# Nanobody design against a MoaD/ThiS family protein

The target is a MoaD/ThiS family protein from a Desulfurococcaceae archaeon.

Target sequence: MVVVRLHGVLKEEVGLKELEVDGANLGEVLQKLPDKAREILRKYSKYLVFLVSGRVVYDTGTPLKPEDVVDVTLFVGGGST

Starting nanobody, numbered sequentially along the chain: QVQLVETGGGLVQAGGSLRLSCAASGNTSGIIVTGWFRQAPGKQRELVAAIYSDGHIKYADSVKGRFTISRDNTKGSVYLQMNSLKPEDTAVYYCAALSLSGSGYLRQYWGRGTQVTVSS

Computed backbone of the complex, before any changes:
């Protein structure tokens, strides 16, 4: 089980800070997220930033180990300070 | 805390060039992406270019081939070289950085902005 952490507006809209998901790589983990989480990530897809254990990742084929943490956040130009 | 300071804005004729600089200070060790956003009057703030800690780079389609983002690893400064400027590039340009704390919290920081005005 890999831990997926949601940040900022992603956390607020999904309503969960953390999810545990089975997957051998980032793509599998993302596909196995609950429907609400997947919908919210799709909504913000152009702005997503993924981290695997603190390192930025772009490749959905990136392999994951059970001890890895996937952080999902946004890099956006929102109107807040 | 991270403080970002932009320099290099100004008035330039269409077809000209400017180089923006973003200096970061404070607790900068957690920065994972630094980038440039711009906001024209009456428009939303939009991403222009970003450089990630692993060296990956993104550009908005409207600036590809004209703008170049880079980082000076010695100084830790991030630059935006803007060539072939158009009146449509007129905006306040903001430096922004996304930082990961040791406790796993992510936070985005903003500079005060620098005005770029491109006259025809």

All structures and binding effects described here are computed predictions, not laboratory measurements.

## Around target Phe75 and Tyr58

What do G35F, K58A and Q108Y together do to affinity for the target?

Prediction: They lower it sharply. In the starting design, binder Gly35 (CDR1) grazes target Phe75, and binder Lys58 (CDR2) grazes target Lys46, Leu48 and Tyr58. Binder Gln108 (CDR3) rests on target Phe75 and hydrogen-bonds to the Val76 backbone. The candidate cannot be placed reliably. Two new rings may crowd this site, but no single mutation can be blamed.

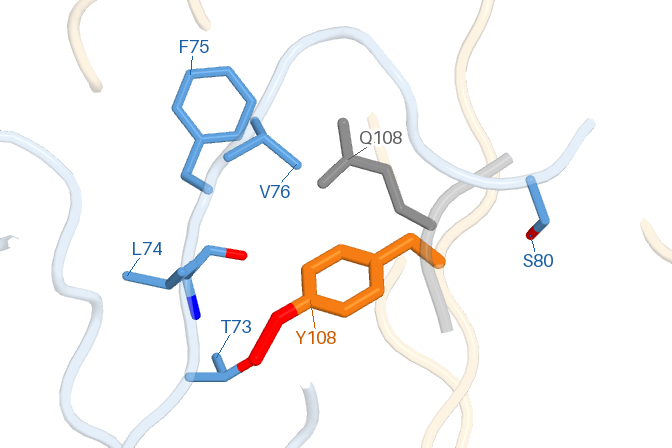
Q108Y near target Thr73, Leu74, Phe75, Val76 and Ser80, with the old side chain gray, the new one orange and target residues blue. The close-ups each come from a single predicted structure, whose polar contacts are dashed; the text follows the consensus of the predictions, so the two can differ.

With D54W, is binding tightened or loosened?

Prediction: Greatly loosened, by the look of it. Binder Asp54 in CDR2 only brushes target Val56 and Tyr58. With tryptophan, no dependable complex emerges, perhaps because this edge lacks room for so large a ring.

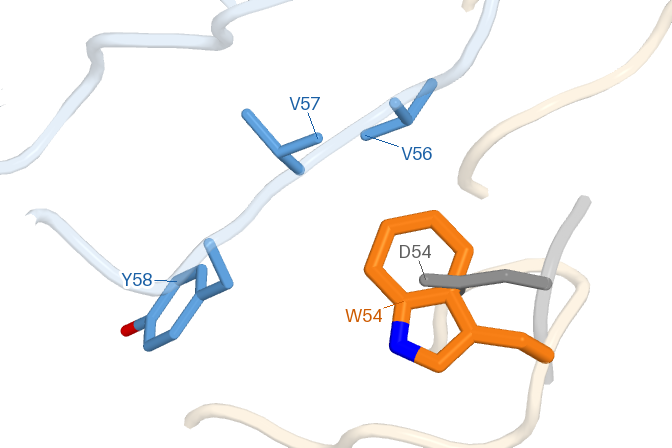
D54W beside target Val56, Val57 and Tyr58.

How does A96Q affect affinity?

Prediction: It lowers it. Binder Ala96, at the base of CDR3, lies against target Phe75. Glutamine is longer and polar, and the binding geometry becomes uncertain, leaving the cause unclear.

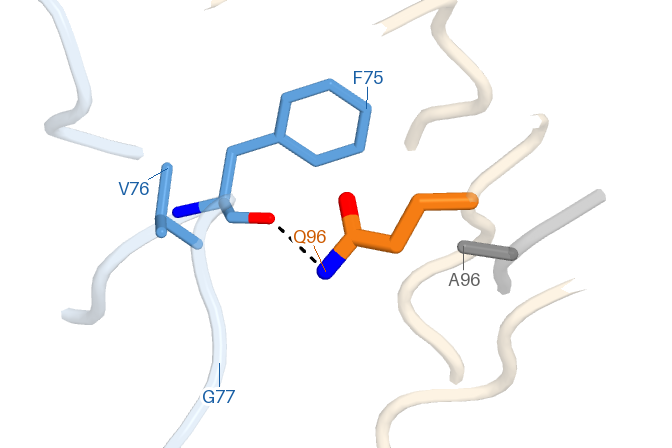
A96Q beside target Phe75, Val76 and Gly77.

What consequence does D54Q have for binding?

Prediction: Essentially none. Binder Gln54 skims target Arg55 and Val56, where aspartate skimmed Val56 and Tyr58. Binder Val33 gains target Val49, while binder Tyr52 loses target Tyr58. A flexible polar residue seems tolerable here, but the starting design remains the current lead.

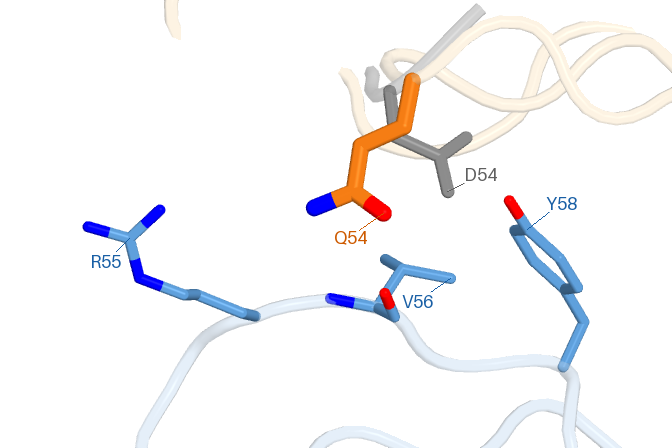
D54Q beside target Arg55, Val56 and Tyr58.

## CDR3 and CDR1 along the target's strands

What do A96E, L100W and Y105E do to affinity?

Prediction: They raise it. Binder Glu96 keeps target Phe75, adds Gly77 and hydrogen-bonds to the Gly78 backbone. In CDR3, binder Leu100 hardly reached target Leu51 and Gly54, whereas Trp100 lies against both and against Asp71. Binder position 105, also in CDR3, has no steady partner before or after.

The broad ring and new hydrogen bond plausibly outweigh the losses: binder Leu47 and Ala50 leave target Phe75, and binder Leu106 leaves target Leu51. All three mutations enter the current lead, their separate contributions unknown.

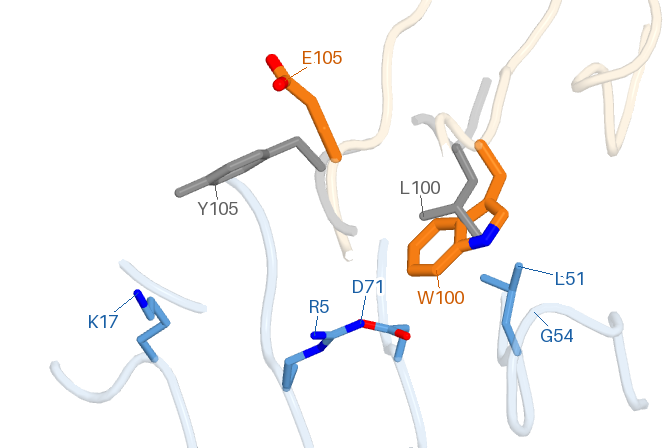
L100W and Y105E with target Arg5, Lys17, Leu51, Gly54 and Asp71.

With Q108E, does binding tighten or loosen?

Prediction: It appears to loosen. Binder Glu108 merely skirts target Leu74 and Gly78, giving up glutamine's contact with Phe75 and its hydrogen bond to the Val76 backbone. Glutamate cannot donate a hydrogen bond as an amide can, which may explain this. New contacts from binder Ala50 to target Phe75 and binder Trp100 to target His7 do not compensate.

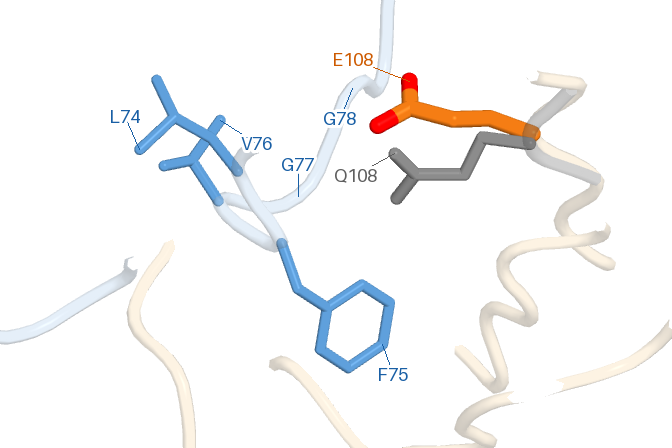
Q108E beside target Leu74, Phe75, Val76, Gly77 and Gly78.

How do I32Y, T34W and E96M affect affinity?

Prediction: They lower it substantially. In CDR1, binder Ile32 sits on target Leu51 and Val56, and binder Thr34 just reaches target Phe75. No trustworthy placement is found for the candidate. Two bulky rings may distort CDR1, while methionine at 96 cannot make the side-chain hydrogen bond to target Gly78.

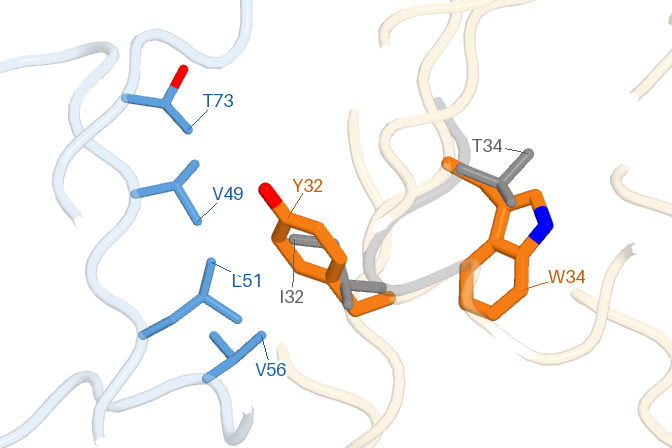
I32Y and T34W with target Val49, Leu51, Val56 and Thr73.

What consequence does I32V have for binding?

Prediction: Binding becomes stronger. One carbon smaller, binder Val32 keeps target Leu51 and releases Val56. Binder Leu47 regains target Phe75, binder Leu98 reaches target Thr73, and binder Glu105 forms a salt bridge with target Lys11, although binder Trp100 leaves target Gly54. The trim may let the whole nanobody settle better. This candidate becomes the current lead.

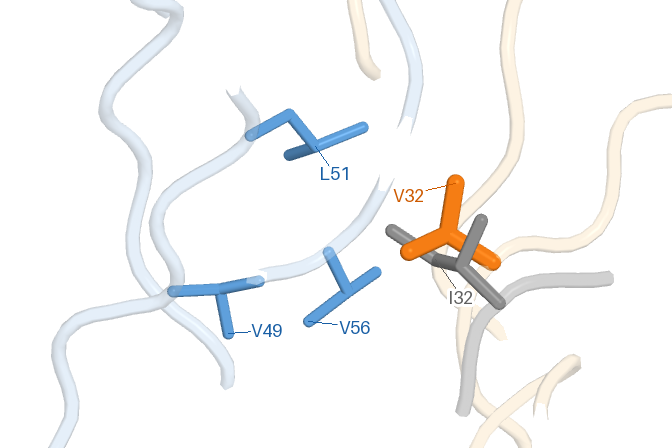
I32V beside target Val49, Leu51 and Val56.

## Around target His7, Thr73 and their neighbors

What do V32I, G35D and L106R do to affinity?

Prediction: They lower it sharply. Binder Ile32 recovers target Val56 but undoes the previous mutation, and binder Asp35 presses a charge against hydrophobic target Phe75. In CDR3, binder Leu106 lay on target His7 and Thr73, with a backbone hydrogen bond to His7; Arg106 offers only a hydrogen bond to Thr73. Binder Phe37 also loses target Phe75 and Gly77. Despite some new contacts elsewhere, charges seem poor replacements for this nonpolar fit.

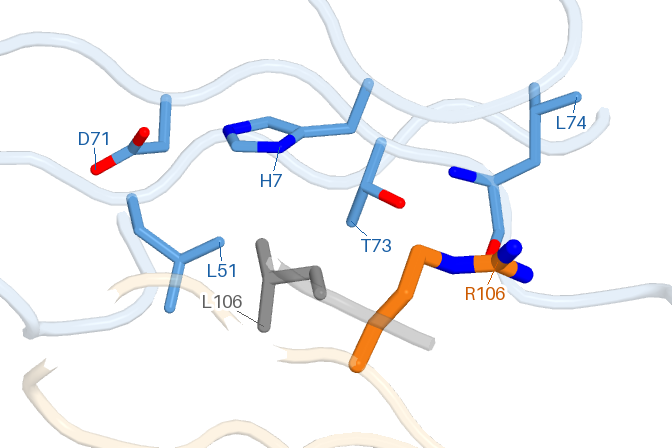
L106R with target His7, Leu51, Asp71, Thr73 and Leu74.

With Y52N and L106E, is binding tightened or loosened?

Prediction: Much loosened, it seems. In CDR2, binder Tyr52 spans target Val49, Val56 and Tyr58, but the smaller Asn52 reaches only Val56. Binder Asp54, which hydrogen-bonds to target Tyr58 in the current lead, loses that partner. Like arginine, binder Glu106 hydrogen-bonds to target Thr73 and abandons His7. Either mutation could account for the drop.

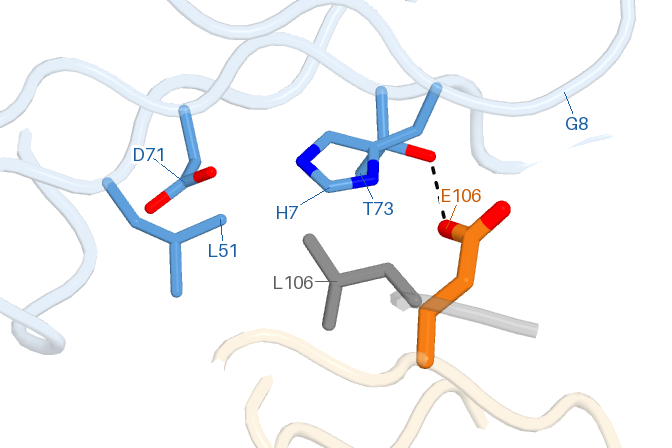
L106E with target His7, Gly8, Leu51, Asp71 and Thr73.

How do G35E, H56L and Q108Y affect affinity?

Prediction: They lower it greatly. The mutations put a charge beside target Phe75, replace the CDR2 histidine resting on target Tyr58, and remove the amide that bonds to target Val76. The resulting complex is too uncertain to read. Every candidate that enlarges binder Gly35 has fared badly, though always with other mutations present.

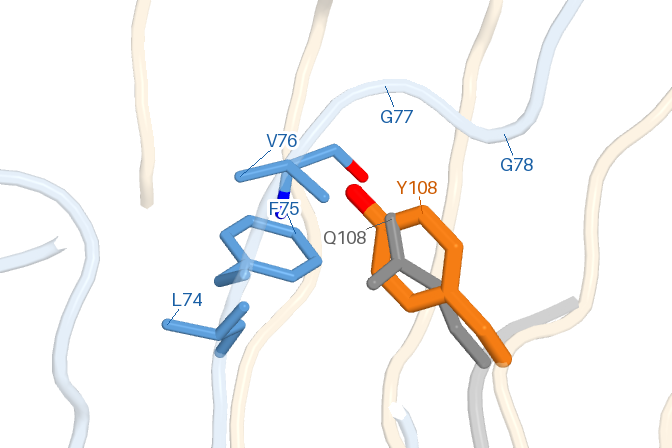
Q108Y, overlaid on the earlier design's pose, with target Leu74, Phe75, Val76, Gly77 and Gly78.

What consequence do W100R and E105Y have for binding?

Prediction: Binding becomes far weaker. Binder Trp100 covers target His7, Leu51 and Asp71. Arg100 instead touches target Gly54 and approaches target Arg5, whose positive charge probably repels it. Binder Tyr105 finds no steady partner, so the salt bridge to target Lys11 disappears, and binder Leu106 loses its backbone bond to target His7.

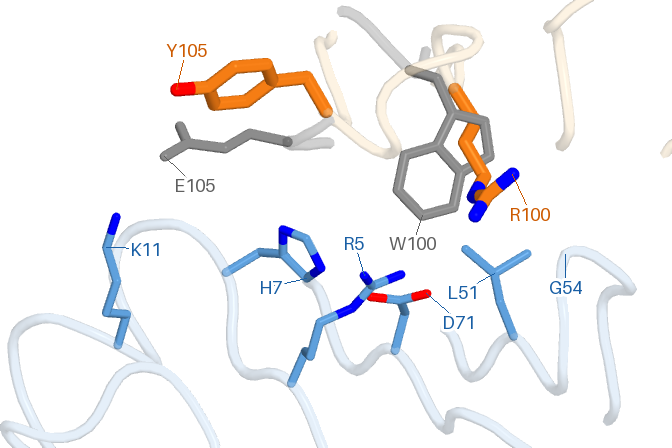
W100R and E105Y with target Arg5, His7, Lys11, Leu51, Gly54 and Asp71.

## The Phe75 pocket and the CDR2 rim

What does L98V do to affinity?

Prediction: It raises it. Binder Leu98 in CDR3 touches target Val49, Thr73 and Phe75, whereas Val98 keeps only Phe75. The contacts do not explain the gain, though a compact side chain may ease crowding. Val98 joins the current lead.

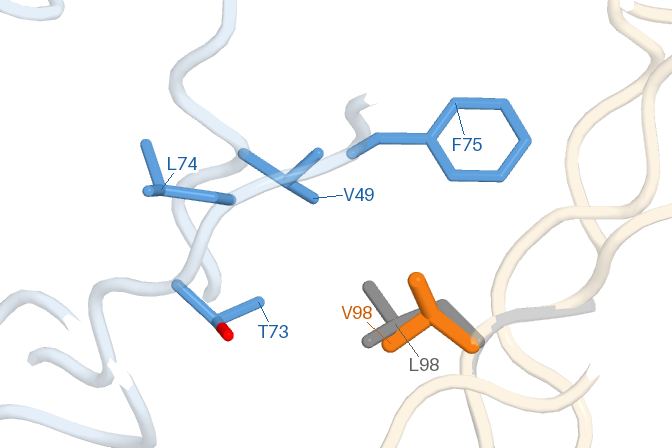
L98V beside target Val49, Thr73, Leu74 and Phe75.

With D54W on this lead, is binding tightened or loosened?

Prediction: Greatly loosened, apparently. Binder Asp54 now rests against target Tyr58 and hydrogen-bonds to it. Tryptophan again leaves the complex unresolved. Since it also fared badly before that bond formed, and glutamine was tolerated, bulk is the likelier problem.

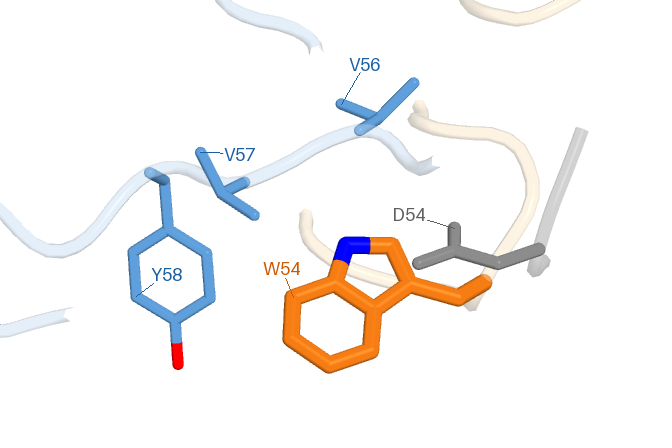
D54W beside target Val56, Val57 and Tyr58.

How do Y52R and H56G affect affinity?

Prediction: They lower it sharply. Binder Tyr52 lies on target Val56 and Tyr58, and binder His56 also leans on that tyrosine. Without either ring, no credible arrangement emerges. The lost aromatic surface may be responsible, but this candidate cannot separate the two mutations.

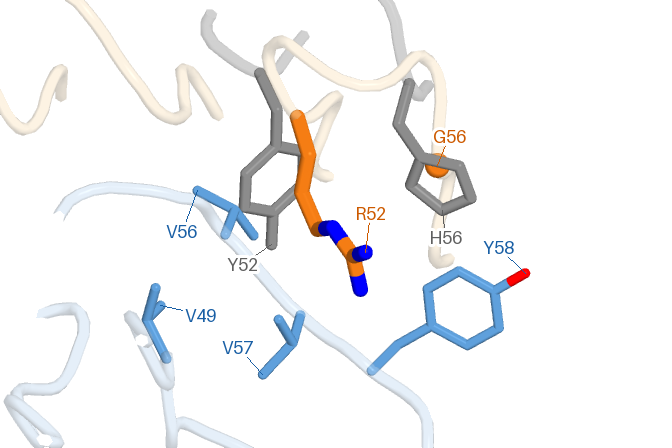
Y52R and H56G with target Val49, Val56, Val57 and Tyr58.

What consequence do E96A and S99A have for binding?

Prediction: Binding becomes stronger. In the current lead, binder Glu96 touches target Gly77 and bonds to the Gly78 backbone, but no longer meets Phe75. Ala96 trades those contacts for Phe75, and binder Trp110 shifts from target Gly78 to Gly77. Binder position 99 in CDR3 has no lasting contact either way, though alanine could influence the loop's shape. Both mutations are carried forward, suggesting that the earlier gain did not depend on Glu96.

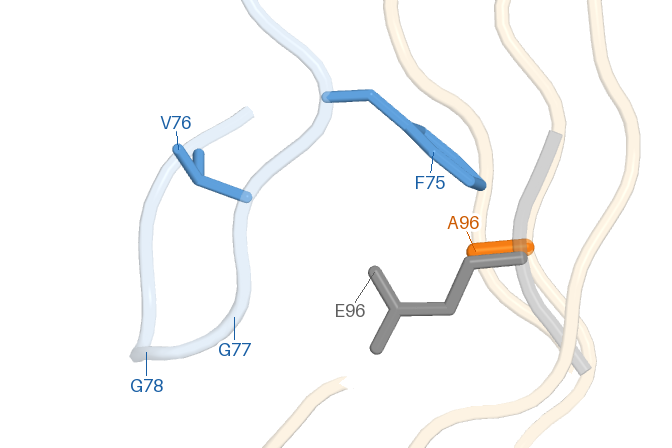
E96A beside target Phe75, Val76, Gly77 and Gly78.

What do V98Q and Q108M do to affinity?

Prediction: They lower it. Binder Gln98 keeps target Phe75 and adds hydrogen bonds to Thr73 and the Leu74 backbone. Binder Met108 also keeps target Phe75 but loses the bond to the Val76 backbone. As with Q108E, that loss accompanies a decline, although burying a larger, polar residue at 98 may also cost something.

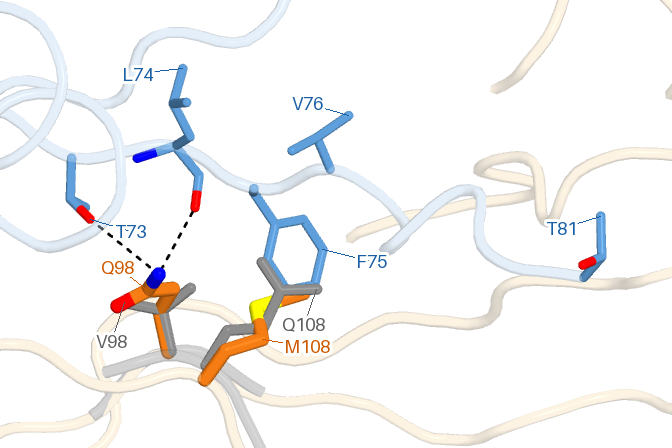
V98Q and Q108M with target Thr73, Leu74, Phe75, Val76 and Thr81.

With A96I, does binding tighten or loosen?

Prediction: It looks loosened. Binder Ile96 still meets target Phe75, and binder Gln108 gains a bond to the target's Leu74 backbone. However, framework residues Phe37 and Arg45 lose target Gly77, and framework Leu47 loses target Phe75. The branched side chain probably pushes this target loop away from the framework.

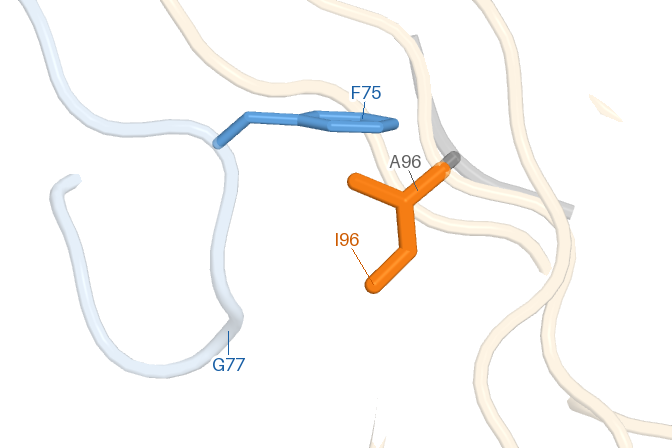
A96I beside target Phe75 and Gly77.

How does H56G alone affect affinity?

Prediction: It leaves it about unchanged. Binder His56 leans on target Tyr58, which Gly56 scarcely reaches, so that contact seems dispensable. This points to Y52R as the likelier cause of the earlier pair's decline. The current lead keeps His56.

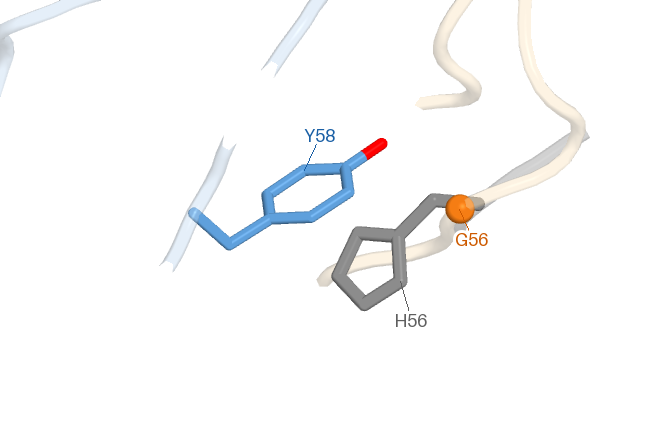
H56G beside target Tyr58.

## The final design

The best design carries I32V, L98V, S99A, L100W and Y105E, with position 96 back at alanine. Its interface is modelled with confidence, and it is predicted to bind far better than the starting nanobody.

Final sequence: QVQLVETGGGLVQAGGSLRLSCAASGNTSGIVVTGWFRQAPGKQRELVAAIYSDGHIKYADSVKGRFTISRDNTKGSVYLQMNSLKPEDTAVYYCAAVAWSGSGELRQYWGRGTQVTVSS

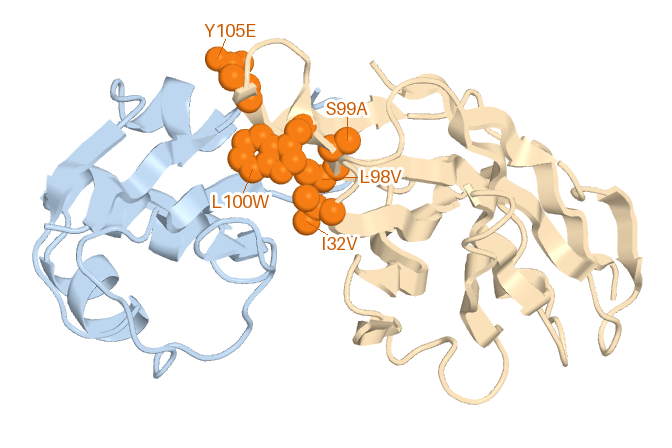
The final complex, with the target pale blue, the binder pale orange and side chains that differ from the start as orange spheres.

## What this target wants from a binder

The predictions favor a close-fitting, mostly nonpolar pocket around target Phe75, lined by binder Val33, Phe37, Leu47, Ala50, Ala96 and Val98. Binder Phe37, Arg45 and Trp110 support the adjoining target Gly77. Alanine is favored at binder position 96, valine at 98, and an amide at 108 to hydrogen-bond to the target's Val76 backbone.

Along the target's strands, the predictions favor a small hydrophobic residue at binder position 32 against Leu51, a broad aromatic at 100 over His7, Leu51 and Asp71, and leucine at 106 against His7 and Thr73. An acid at binder position 105 can pair with target Lys11. Support for 100, 105 and 106 comes only from combined mutations.

Near target Tyr58, they favor tyrosine at binder position 52 and a modest polar residue at 54, while 56 tolerates glycine.

The clearest things to avoid in the binder are tryptophan at 54, glutamine or isoleucine at 96, and glutamate at 108. Combined mutations also argue against added bulk in CDR1, a charge at 106, and a positive side chain facing target Arg5. On this target, additional contacts do not reliably improve predicted binding, and a smaller side chain is often favored.